# Mutating a helical minibinder against an SCP2 domain

The surface this binder covers is a mostly helical face of an SCP2 domain-containing protein from Actinomycetota. Leucine, isoleucine and proline side chains lie there alongside a short strand and several charged groups. The binder, 70 residues long, meets this face with two helices.

Target sequence: MVKKIKYLSDEWIEKLNSVAQSHKGLSEATNDIELVIEYRVIGETIIAWQIKINKGDIDISFRGDSEPDVWFETNLSTAVSLFEGKINPLTAIIEGTMDIGGDPRKLLEKSIVFEQLDNLFETIRPVTGINVR

Starting binder: QSIKKEMERLAKNVFKGLLRPFDAYREEIEEEEDEEDEEEKEAELEEIFQKLLKQAREEYKRLLKELEKQ

Here is the predicted structure of the unmutated complex.
Amino acid sequence: MVKKIKYLSDEWIEKLNSVAQSHKGLSEATNDIELVIEYRVIGETIIAWQIKINKGDIDISFRGDSEPDVWFETNLSTAVSLFEGKINPLTAIIEGTMDIGGDPRKLLEKSIVFEQLDNLFETIRPVTGINVR
Amino acid sequence: QSIKKEMERLAKNVFKGLLRPFDAYREEIEEEEDEEDEEEKEAELEEIFQKLLKQAREEYKRLLKELEKQ
């Protein structure tokens, strides 16, 4: 029986961080990169979390004091669609369902990193519950 | 399925298209010899990016309508 972890919960972030620590493709793609990526999910409250990359070392946590190099902002529905791989980030930005800020060139310049992040999300997707209440 | 791929291609092309003039504006602003502080330059670049993004979103809507007619 597979337990589901609530999307964007404390446990979910900890699980994603743990899986990211052993993700070889992400480590290889970030070997020479320092980058802070921030995701913001807007609802009644704001959930902000970050992927911090330091030359292959990956740390995923809720937002603290680190300023992002690039940030993305969506509502929950769009965040779920992106996580499930139903829409890609460029399409969401251009359709207007996702905002981008900071240095927007990072999305194209670091495309291999974002591809590995998609792979990471795919790995955790089976254990993620969207409507776990 | 092939239509979803074409929409993604359009979105990528439009996004790439907005970055070209953005980079040109950034280079022009950085070449200015006036003593404008860095906060003013950063705010100007952010404003320019948002104008270009709005134009890109409008262009995408037009291109999507053309795609749907085919």

All structures and outcomes here are computed, and none has been confirmed by experiment. Each candidate is made from the baseline, the best design so far. Residues numbered up to 70 below are the binder's, and higher numbers are the target's.

## 1. A11Y and K12F

On the binder's first helix, Ala11 rests against target Thr91 and Ile94, and Lys12 against Leu90. Are A11Y and K12F expected to increase affinity?

No, a large decrease is expected, with no reliable placement of the binder. Alanine may occupy a space too tight for a ring, though either mutation could be responsible.

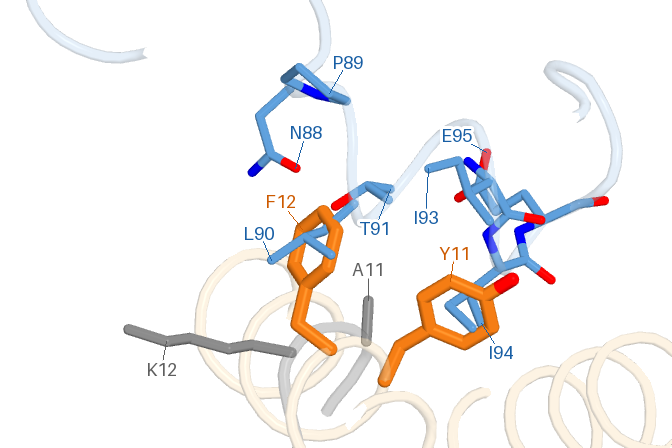
A11Y and K12F are overlaid on the baseline pose near Leu90, Thr91 and Ile94, with old side chains gray, new ones orange and target residues blue. In every panel, a dashed line is a polar contact in that particular model; only those that persist from model to model count as bonds in the text.

## 2. E8R and F15Y

Glu8 grazes target Asn88 and Thr91, while Phe15, further along the first helix, nestles among Leu90, Ile93, Ile94, Leu107 and Leu108. Do E8R and F15Y give the target a stronger partner?

No, a far weaker one is predicted, without a dependable pose. Tyrosine's hydroxyl may lack a hydrogen-bond partner among these hydrocarbon side chains, but the charge reversal could also contribute.

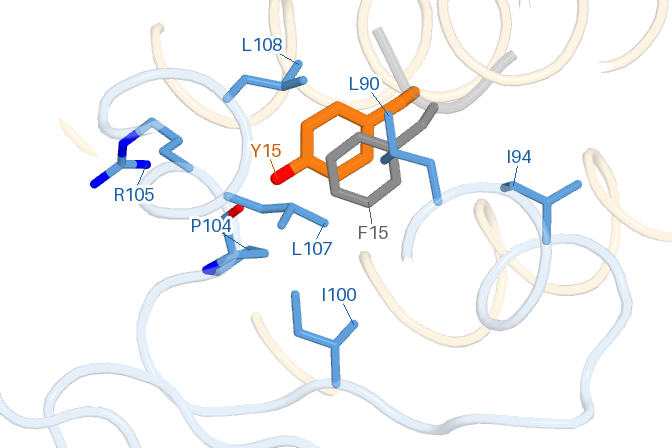
F15Y is overlaid on the baseline pose among target Leu90, Ile94, Leu107 and Leu108.

## 3. F15R and R57W

Phe15 sits in that nonpolar pocket. On the second helix, Arg57 hydrogen-bonds to the backbone of target Ile93 and Met98, lies against Ile94 and Gly96, and forms a salt bridge with Asp99. Would F15R and R57W strengthen the grip?

No, the predicted grip weakens sharply, and the binder's position becomes uncertain. Burying a charge is usually costly, and tryptophan probably cannot reproduce arginine's polar bonds.

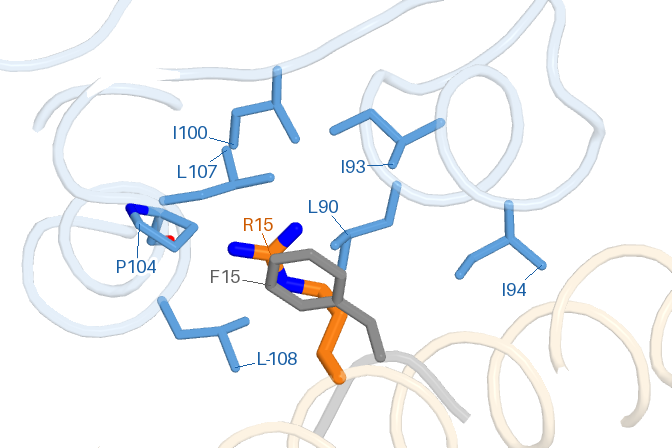
F15R is overlaid on the baseline pose beside target Leu90, Ile93 and Leu107.

## 4. R57Q and Y60F

Arg57 bonds to the target backbone and Asp99, and nearby Tyr60 leans on target Ile94 and Glu95. Do R57Q and Y60F make this a weaker binder?

Yes, much weaker in the prediction, which yields no trustworthy complex. Glutamine is shorter and uncharged, so it may miss arginine's partners. The cost of removing the tyrosine hydroxyl cannot be separated out.

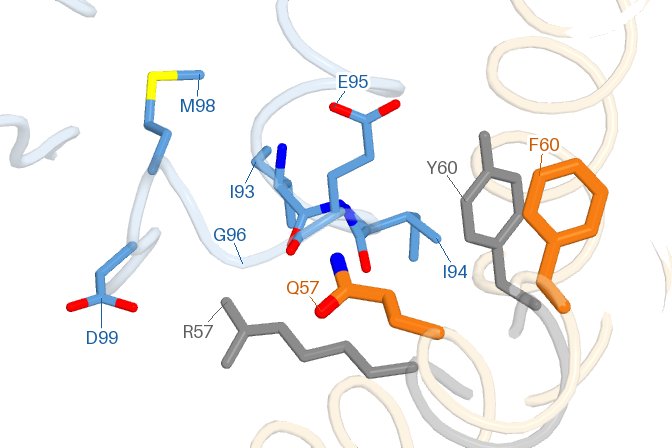
R57Q and Y60F are overlaid on the baseline pose near target Ile93, Glu95, Met98 and Asp99.

## 5. E8I and F15Y

Glu8 skims target Asn88 and Thr91, and Phe15 fills the pocket by Leu90. Where does the candidate with E8I and F15Y land relative to the baseline?

It is predicted far below, with no settled pose. F15Y has now fared badly beside two very different residues at position 8, which adds suspicion to the hydroxyl without isolating it.

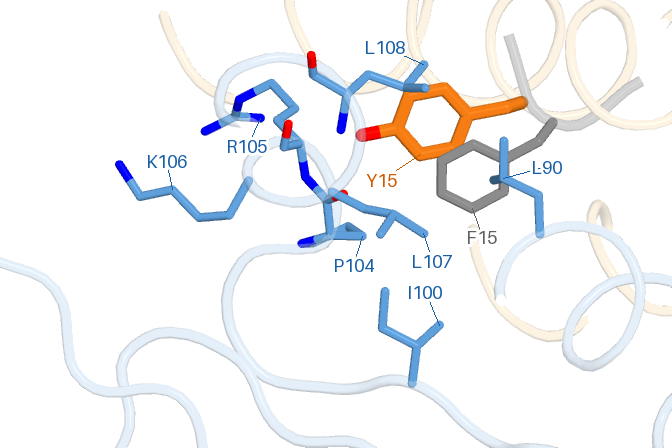
F15Y is overlaid on the baseline pose near target Leu90, Pro104 and Leu107.

## 6. A11F and A56E

Ala11 lies against target Thr91 and Ile94, while Ala56, on the second helix, only brushes Ile94. Are A11F and A56E expected to raise affinity?

No, a steep drop is expected, and the arrangement is unreliable. A ring at position 11 may again crowd the target helix, and glutamate may be unwelcome beside nonpolar Ile94.

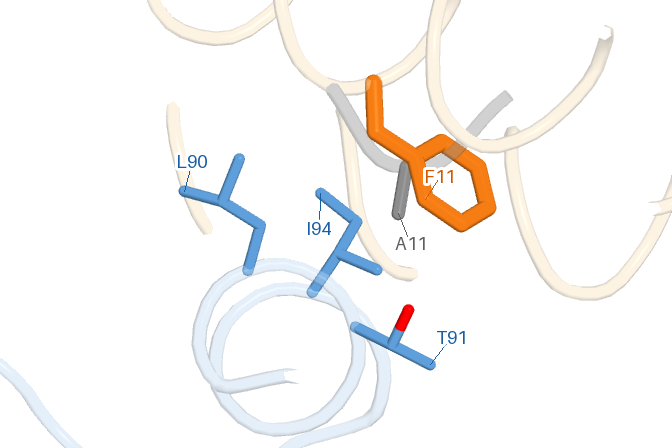
A11F is shown with target Leu90, Thr91 and Ile94.

## 7. D23Q and Q50R

Asp23, on the first helix, forms a salt bridge with target Arg105. Gln50, on the second, scarcely reaches Ile100 in the target's strand. Do D23Q and Q50R give the target a stronger partner?

Yes, a stronger partner is predicted, and it becomes the baseline. Gln23 hydrogen-bonds to Arg105. Arg50 bonds to the Ile100 backbone and takes over the salt bridge to Asp99 from Arg57. Arginine's reach and charge plausibly fasten the second helix to the strand, though the two mutations share the credit.

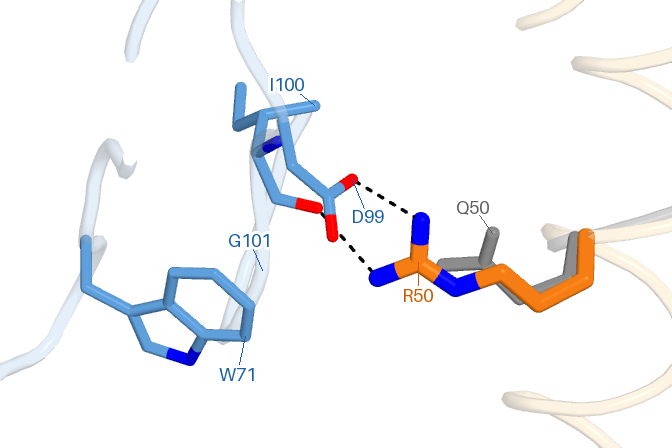
Q50R is shown with target Trp71, Asp99, Ile100 and Gly101.

## 8. K4A and E8H

Near the binder's N-terminus, Lys4 brushes target Lys86, and Glu8 now rests on Asn88. Would K4A and E8H tighten the grip?

No, they are predicted to weaken it. Ala4 has no lasting contact, and His8 still rests on Asn88. Such small contact changes do not explain the decline.

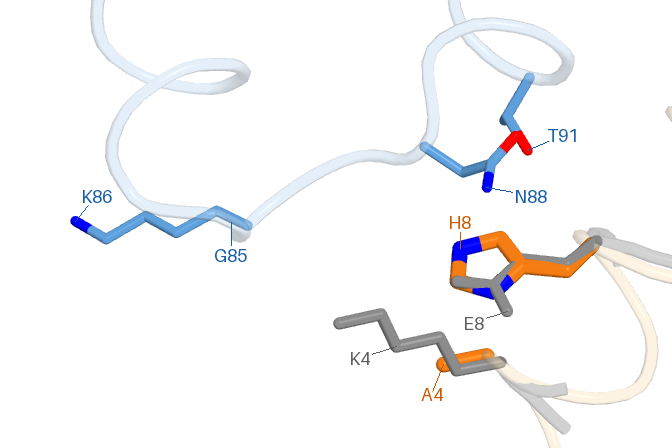
E8H and K4A are shown with target Lys86, Asn88 and Thr91.

## 9. F15Y and Y60K

Phe15 occupies the nonpolar pocket, and Tyr60 covers target Ile94 and Glu95. Do F15Y and Y60K make the binder weaker?

Yes, far weaker by the prediction, and no convincing pose emerges. Lysine could in principle pair with Glu95, but it lacks a flat face to lay on Ile94. The recurring F15Y might also account for the whole loss.

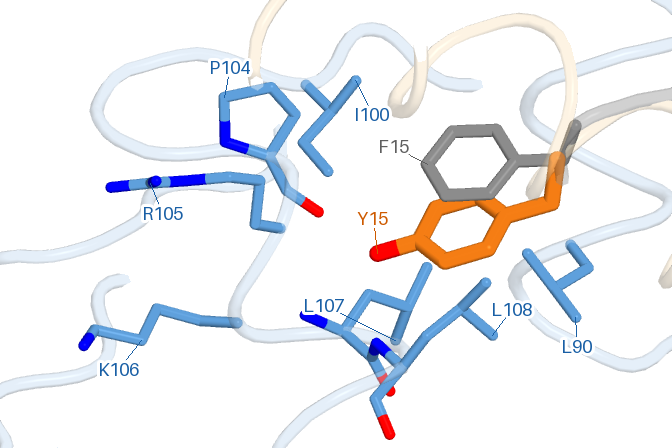
F15Y is overlaid on the baseline pose beside target Leu90, Ile100 and Leu108.

## 10. R57F and Y60F

Arg57 still bonds to the backbone of target Ile93 and Met98, with Tyr60 alongside on Ile94 and Glu95. Where do R57F and Y60F leave the candidate?

Its predicted binding falls far below the baseline, and its placement is unresolved. A phenyl ring cannot donate hydrogen bonds. Since Arg50 already serves Asp99, the backbone bonds may be what matters at position 57, although Y60F clouds that reading.

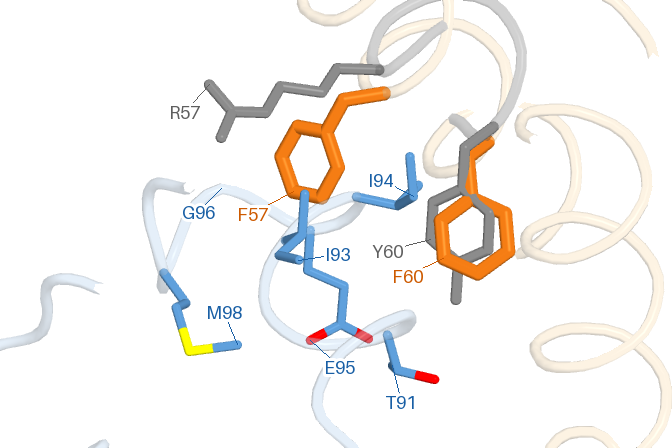
R57F and Y60F are overlaid on the baseline pose near target Ile93, Ile94, Glu95 and Met98.

## 11. K4L and R50Y

Lys4 lightly touches target Lys86, and Arg50 holds Asp99 and the Ile100 backbone. Is higher affinity expected from K4L and R50Y?

No, much lower affinity is expected, and the binder shifts. Leu4 makes no steady contact. Tyr50 lies on Ile100, Gly101 and Pro104 and bonds to the Gly102 backbone. Val14 gains Ile94, Arg26 pairs with Glu109, and Glu42 meets Arg105, but Phe15 loses Ile93, Leu107 and Leu108. The new contacts apparently cannot repay a lost salt bridge and a partly vacated pocket.

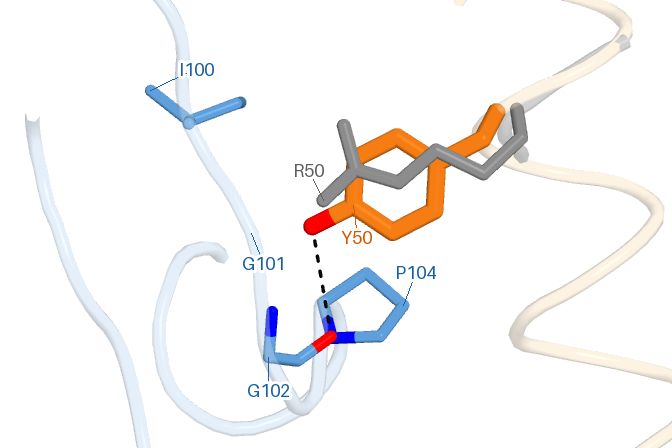
R50Y is shown with target Ile100, Gly101, Gly102 and Pro104, with the old binder overlaid on the new pose.

## 12. E8D and V14L

Glu8 rests on target Asn88, and Val14, also on the first helix, only grazes Ile94. Do E8D and V14L offer the target a stronger partner?

Yes, the predicted partner is stronger, and both mutations enter the baseline. Asp8 keeps Asn88 and adds a hydrogen bond to Thr91, while Leu14 settles against Ile94. The shorter acid probably sits at a better distance from the threonine hydroxyl, and the longer leucine may close a gap. Their shares are unknown.

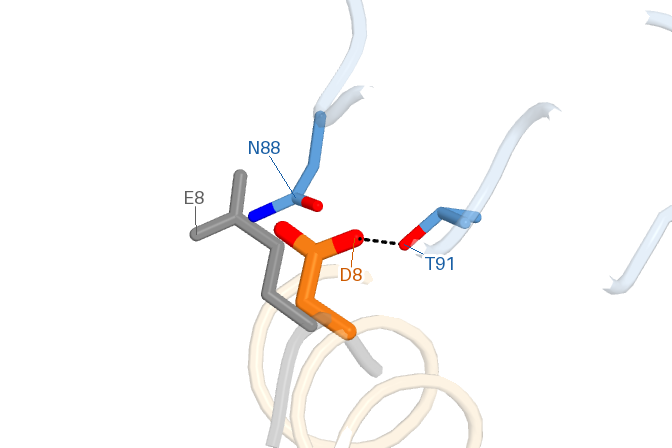
E8D is shown with target Asn88 and Thr91.

## 13. F15W and F49M

Phe15 spans the pocket from target Leu90 to Leu108, and Phe49, on the second helix, covers Ile100 and Pro104. Would F15W and F49M strengthen the hold?

No, the modelled hold weakens greatly, and the pose moves. Trp15 retains only Leu90 and Ile93, and Met49 hardly reaches Pro104. Asp8, Lys12 and Lys16 lose their packing on Asn88, Leu90 and Leu108, respectively. Tryptophan may be too large to seat, and methionine too slender to replace a ring.

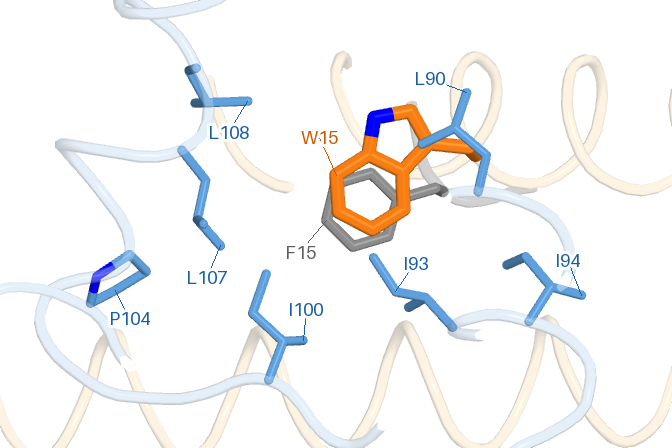
F15W is shown among target Leu90, Ile93, Ile94 and Leu107.

## 14. A11H and R50H

Ala11 sits close against target Thr91 and Ile94, and Arg50 reaches Asp99 and Ile100. Do A11H and R50H weaken the binder?

Yes, predicted binding is far weaker, with no credible pose. Histidine is probably too bulky at position 11, like the earlier rings, and too short and weakly charged at position 50.

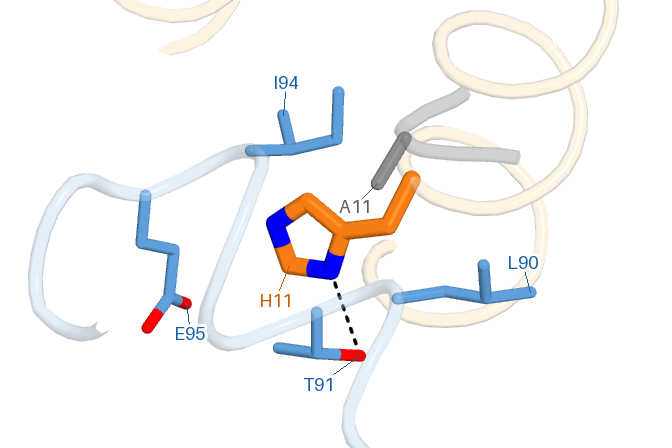
A11H is shown with target Leu90, Thr91, Ile94 and Glu95.

## 15. K12A and L45S

Lys12 lies along target Leu90, while Leu45, on the second helix, has no persistent target contact. Where does the candidate with K12A and L45S land?

It is predicted to be about on par, so the baseline stays. Ala12 just brushes Leu90, and Ser45 remains out of contact. Lysine's packing here seems dispensable.

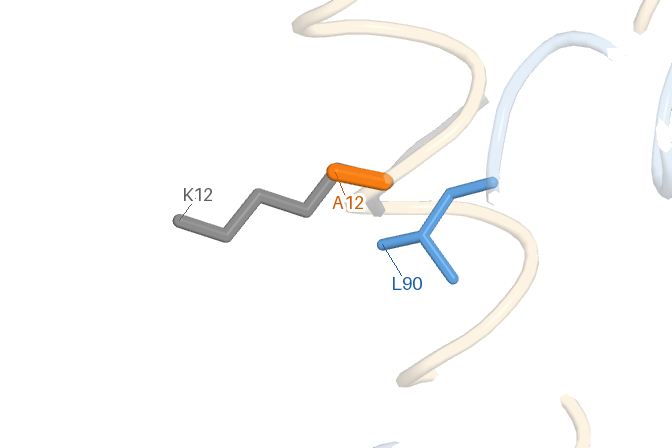
K12A is shown with target Leu90.

## 16. F49L and R50M

Phe49 covers target Ile100 and Pro104, and its neighbor Arg50 pairs with Asp99. Should F49L and R50M be expected to increase affinity?

No, a large decrease is expected, and the binder finds no reliable position. Methionine has length but cannot form arginine's salt bridge, and leucine likely covers less of the nonpolar patch.

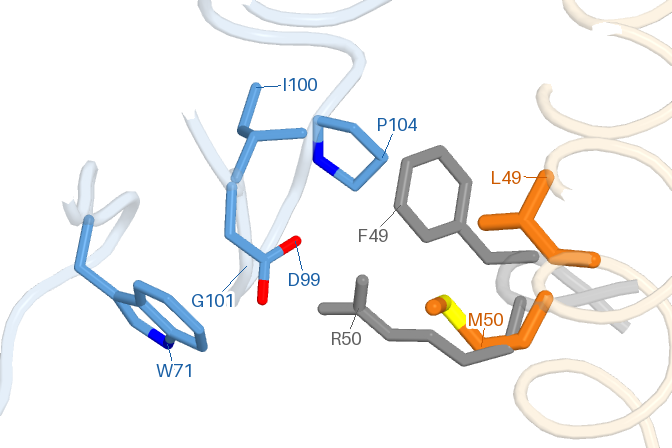
R50M and F49L are overlaid on the baseline pose near target Asp99, Ile100 and Pro104.

## 17. K16R and L19K

On the first helix, Lys16 touches target Leu108, and Leu19 sits on Pro104 and Leu108. Do K16R and L19K make a stronger partner for the target?

No, a much weaker one is predicted, with its placement in doubt. K16R is conservative, so L19K is the likelier cause: it puts a positive charge on a nonpolar patch near Arg105.

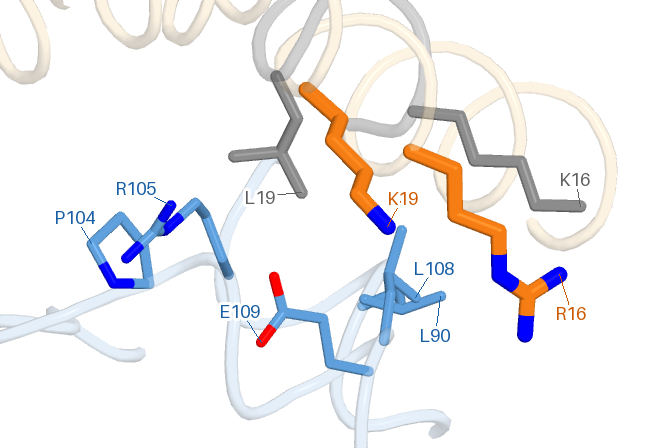
L19K and K16R are overlaid on the baseline pose near target Pro104, Arg105 and Leu108.

## 18. L18R and F49L

Leu18, on the first helix, makes glancing contact with target Ile94, and Phe49 lies on Ile100 and Pro104. Would L18R and F49L firm up the grip?

No, the computed grip is far weaker, and no dependable complex forms. Arginine may bring charge too near the hydrophobic core, and the loss again fits a need for a ring at position 49.

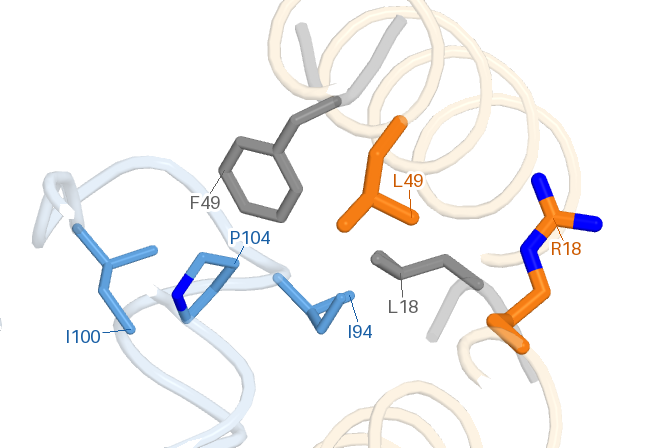
F49L and L18R are overlaid on the baseline pose near target Ile94, Ile100 and Pro104.

## 19. M7T and F15L

Met7, early in the first helix, skims target Thr91 and Glu95, and Phe15 fills the nonpolar pocket. Do M7T and F15L make this a weaker binder?

Yes, it is predicted to be weaker. Thr7 grazes only Thr91. Leu15 keeps Leu90 and Ile94 but loses Ile93, Leu107 and Leu108, while Tyr60 gains a hydrogen bond to Glu95. Leucine appears to have suitable chemistry but too little bulk, although M7T may contribute.

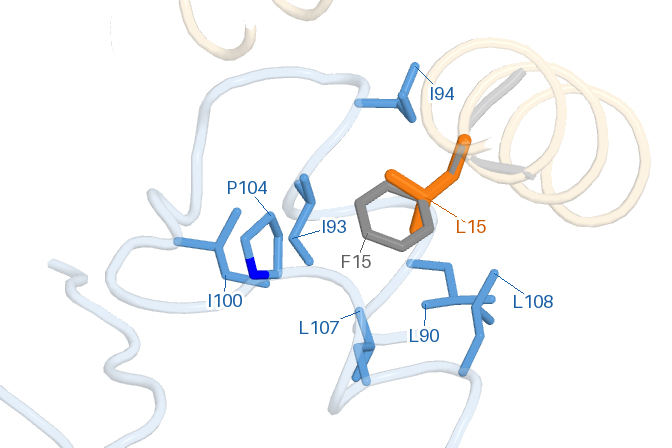
F15L is shown among target Leu90, Ile93, Ile94, Leu107 and Leu108.

## The resulting design

Candidate 12 is the best overall, carrying E8D, V14L, D23Q and Q50R. It is predicted to bind better than the starting design, and its interface is modelled with confidence.

Final binder: QSIKKEMDRLAKNLFKGLLRPFQAYREEIEEEEDEEDEEEKEAELEEIFRKLLKQAREEYKRLLKELEKQ

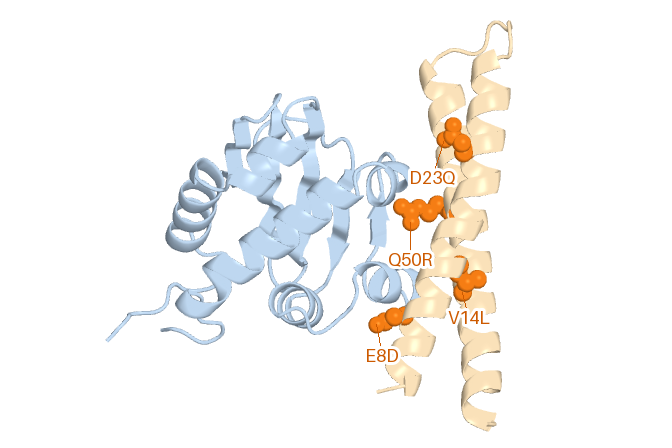
The whole final complex is shown with the target pale blue, the binder pale orange and the side chains that differ from the start as orange spheres.

## What this target wants

The predictions favor a closely fitted hydrophobic center. Binder Phe15 suits the pocket formed by target Leu90, Ile93, Ile94, Leu107 and Leu108, where larger, smaller and more polar replacements all accompany losses. Around it they favor a small residue at position 11, leucines at 14 and 19, and Phe49 over target Ile100 and Pro104.

Around this center, they favor Arg50 for target Asp99 and the Ile100 backbone, Arg57 for the Ile93 and Met98 backbone, and Tyr60 over Ile94 and Glu95. Asp8 and Gln23 supply hydrogen bonds to target Thr91 and Arg105, while binder positions 12 and 45 tolerate smaller side chains.

The predictions disfavor rings at position 11, charges at 15, 18 or 19, and replacing either Arg50 or Arg57. Because every candidate carries two mutations, these preferences are inferences, firmest where a position gives the same result with different partners.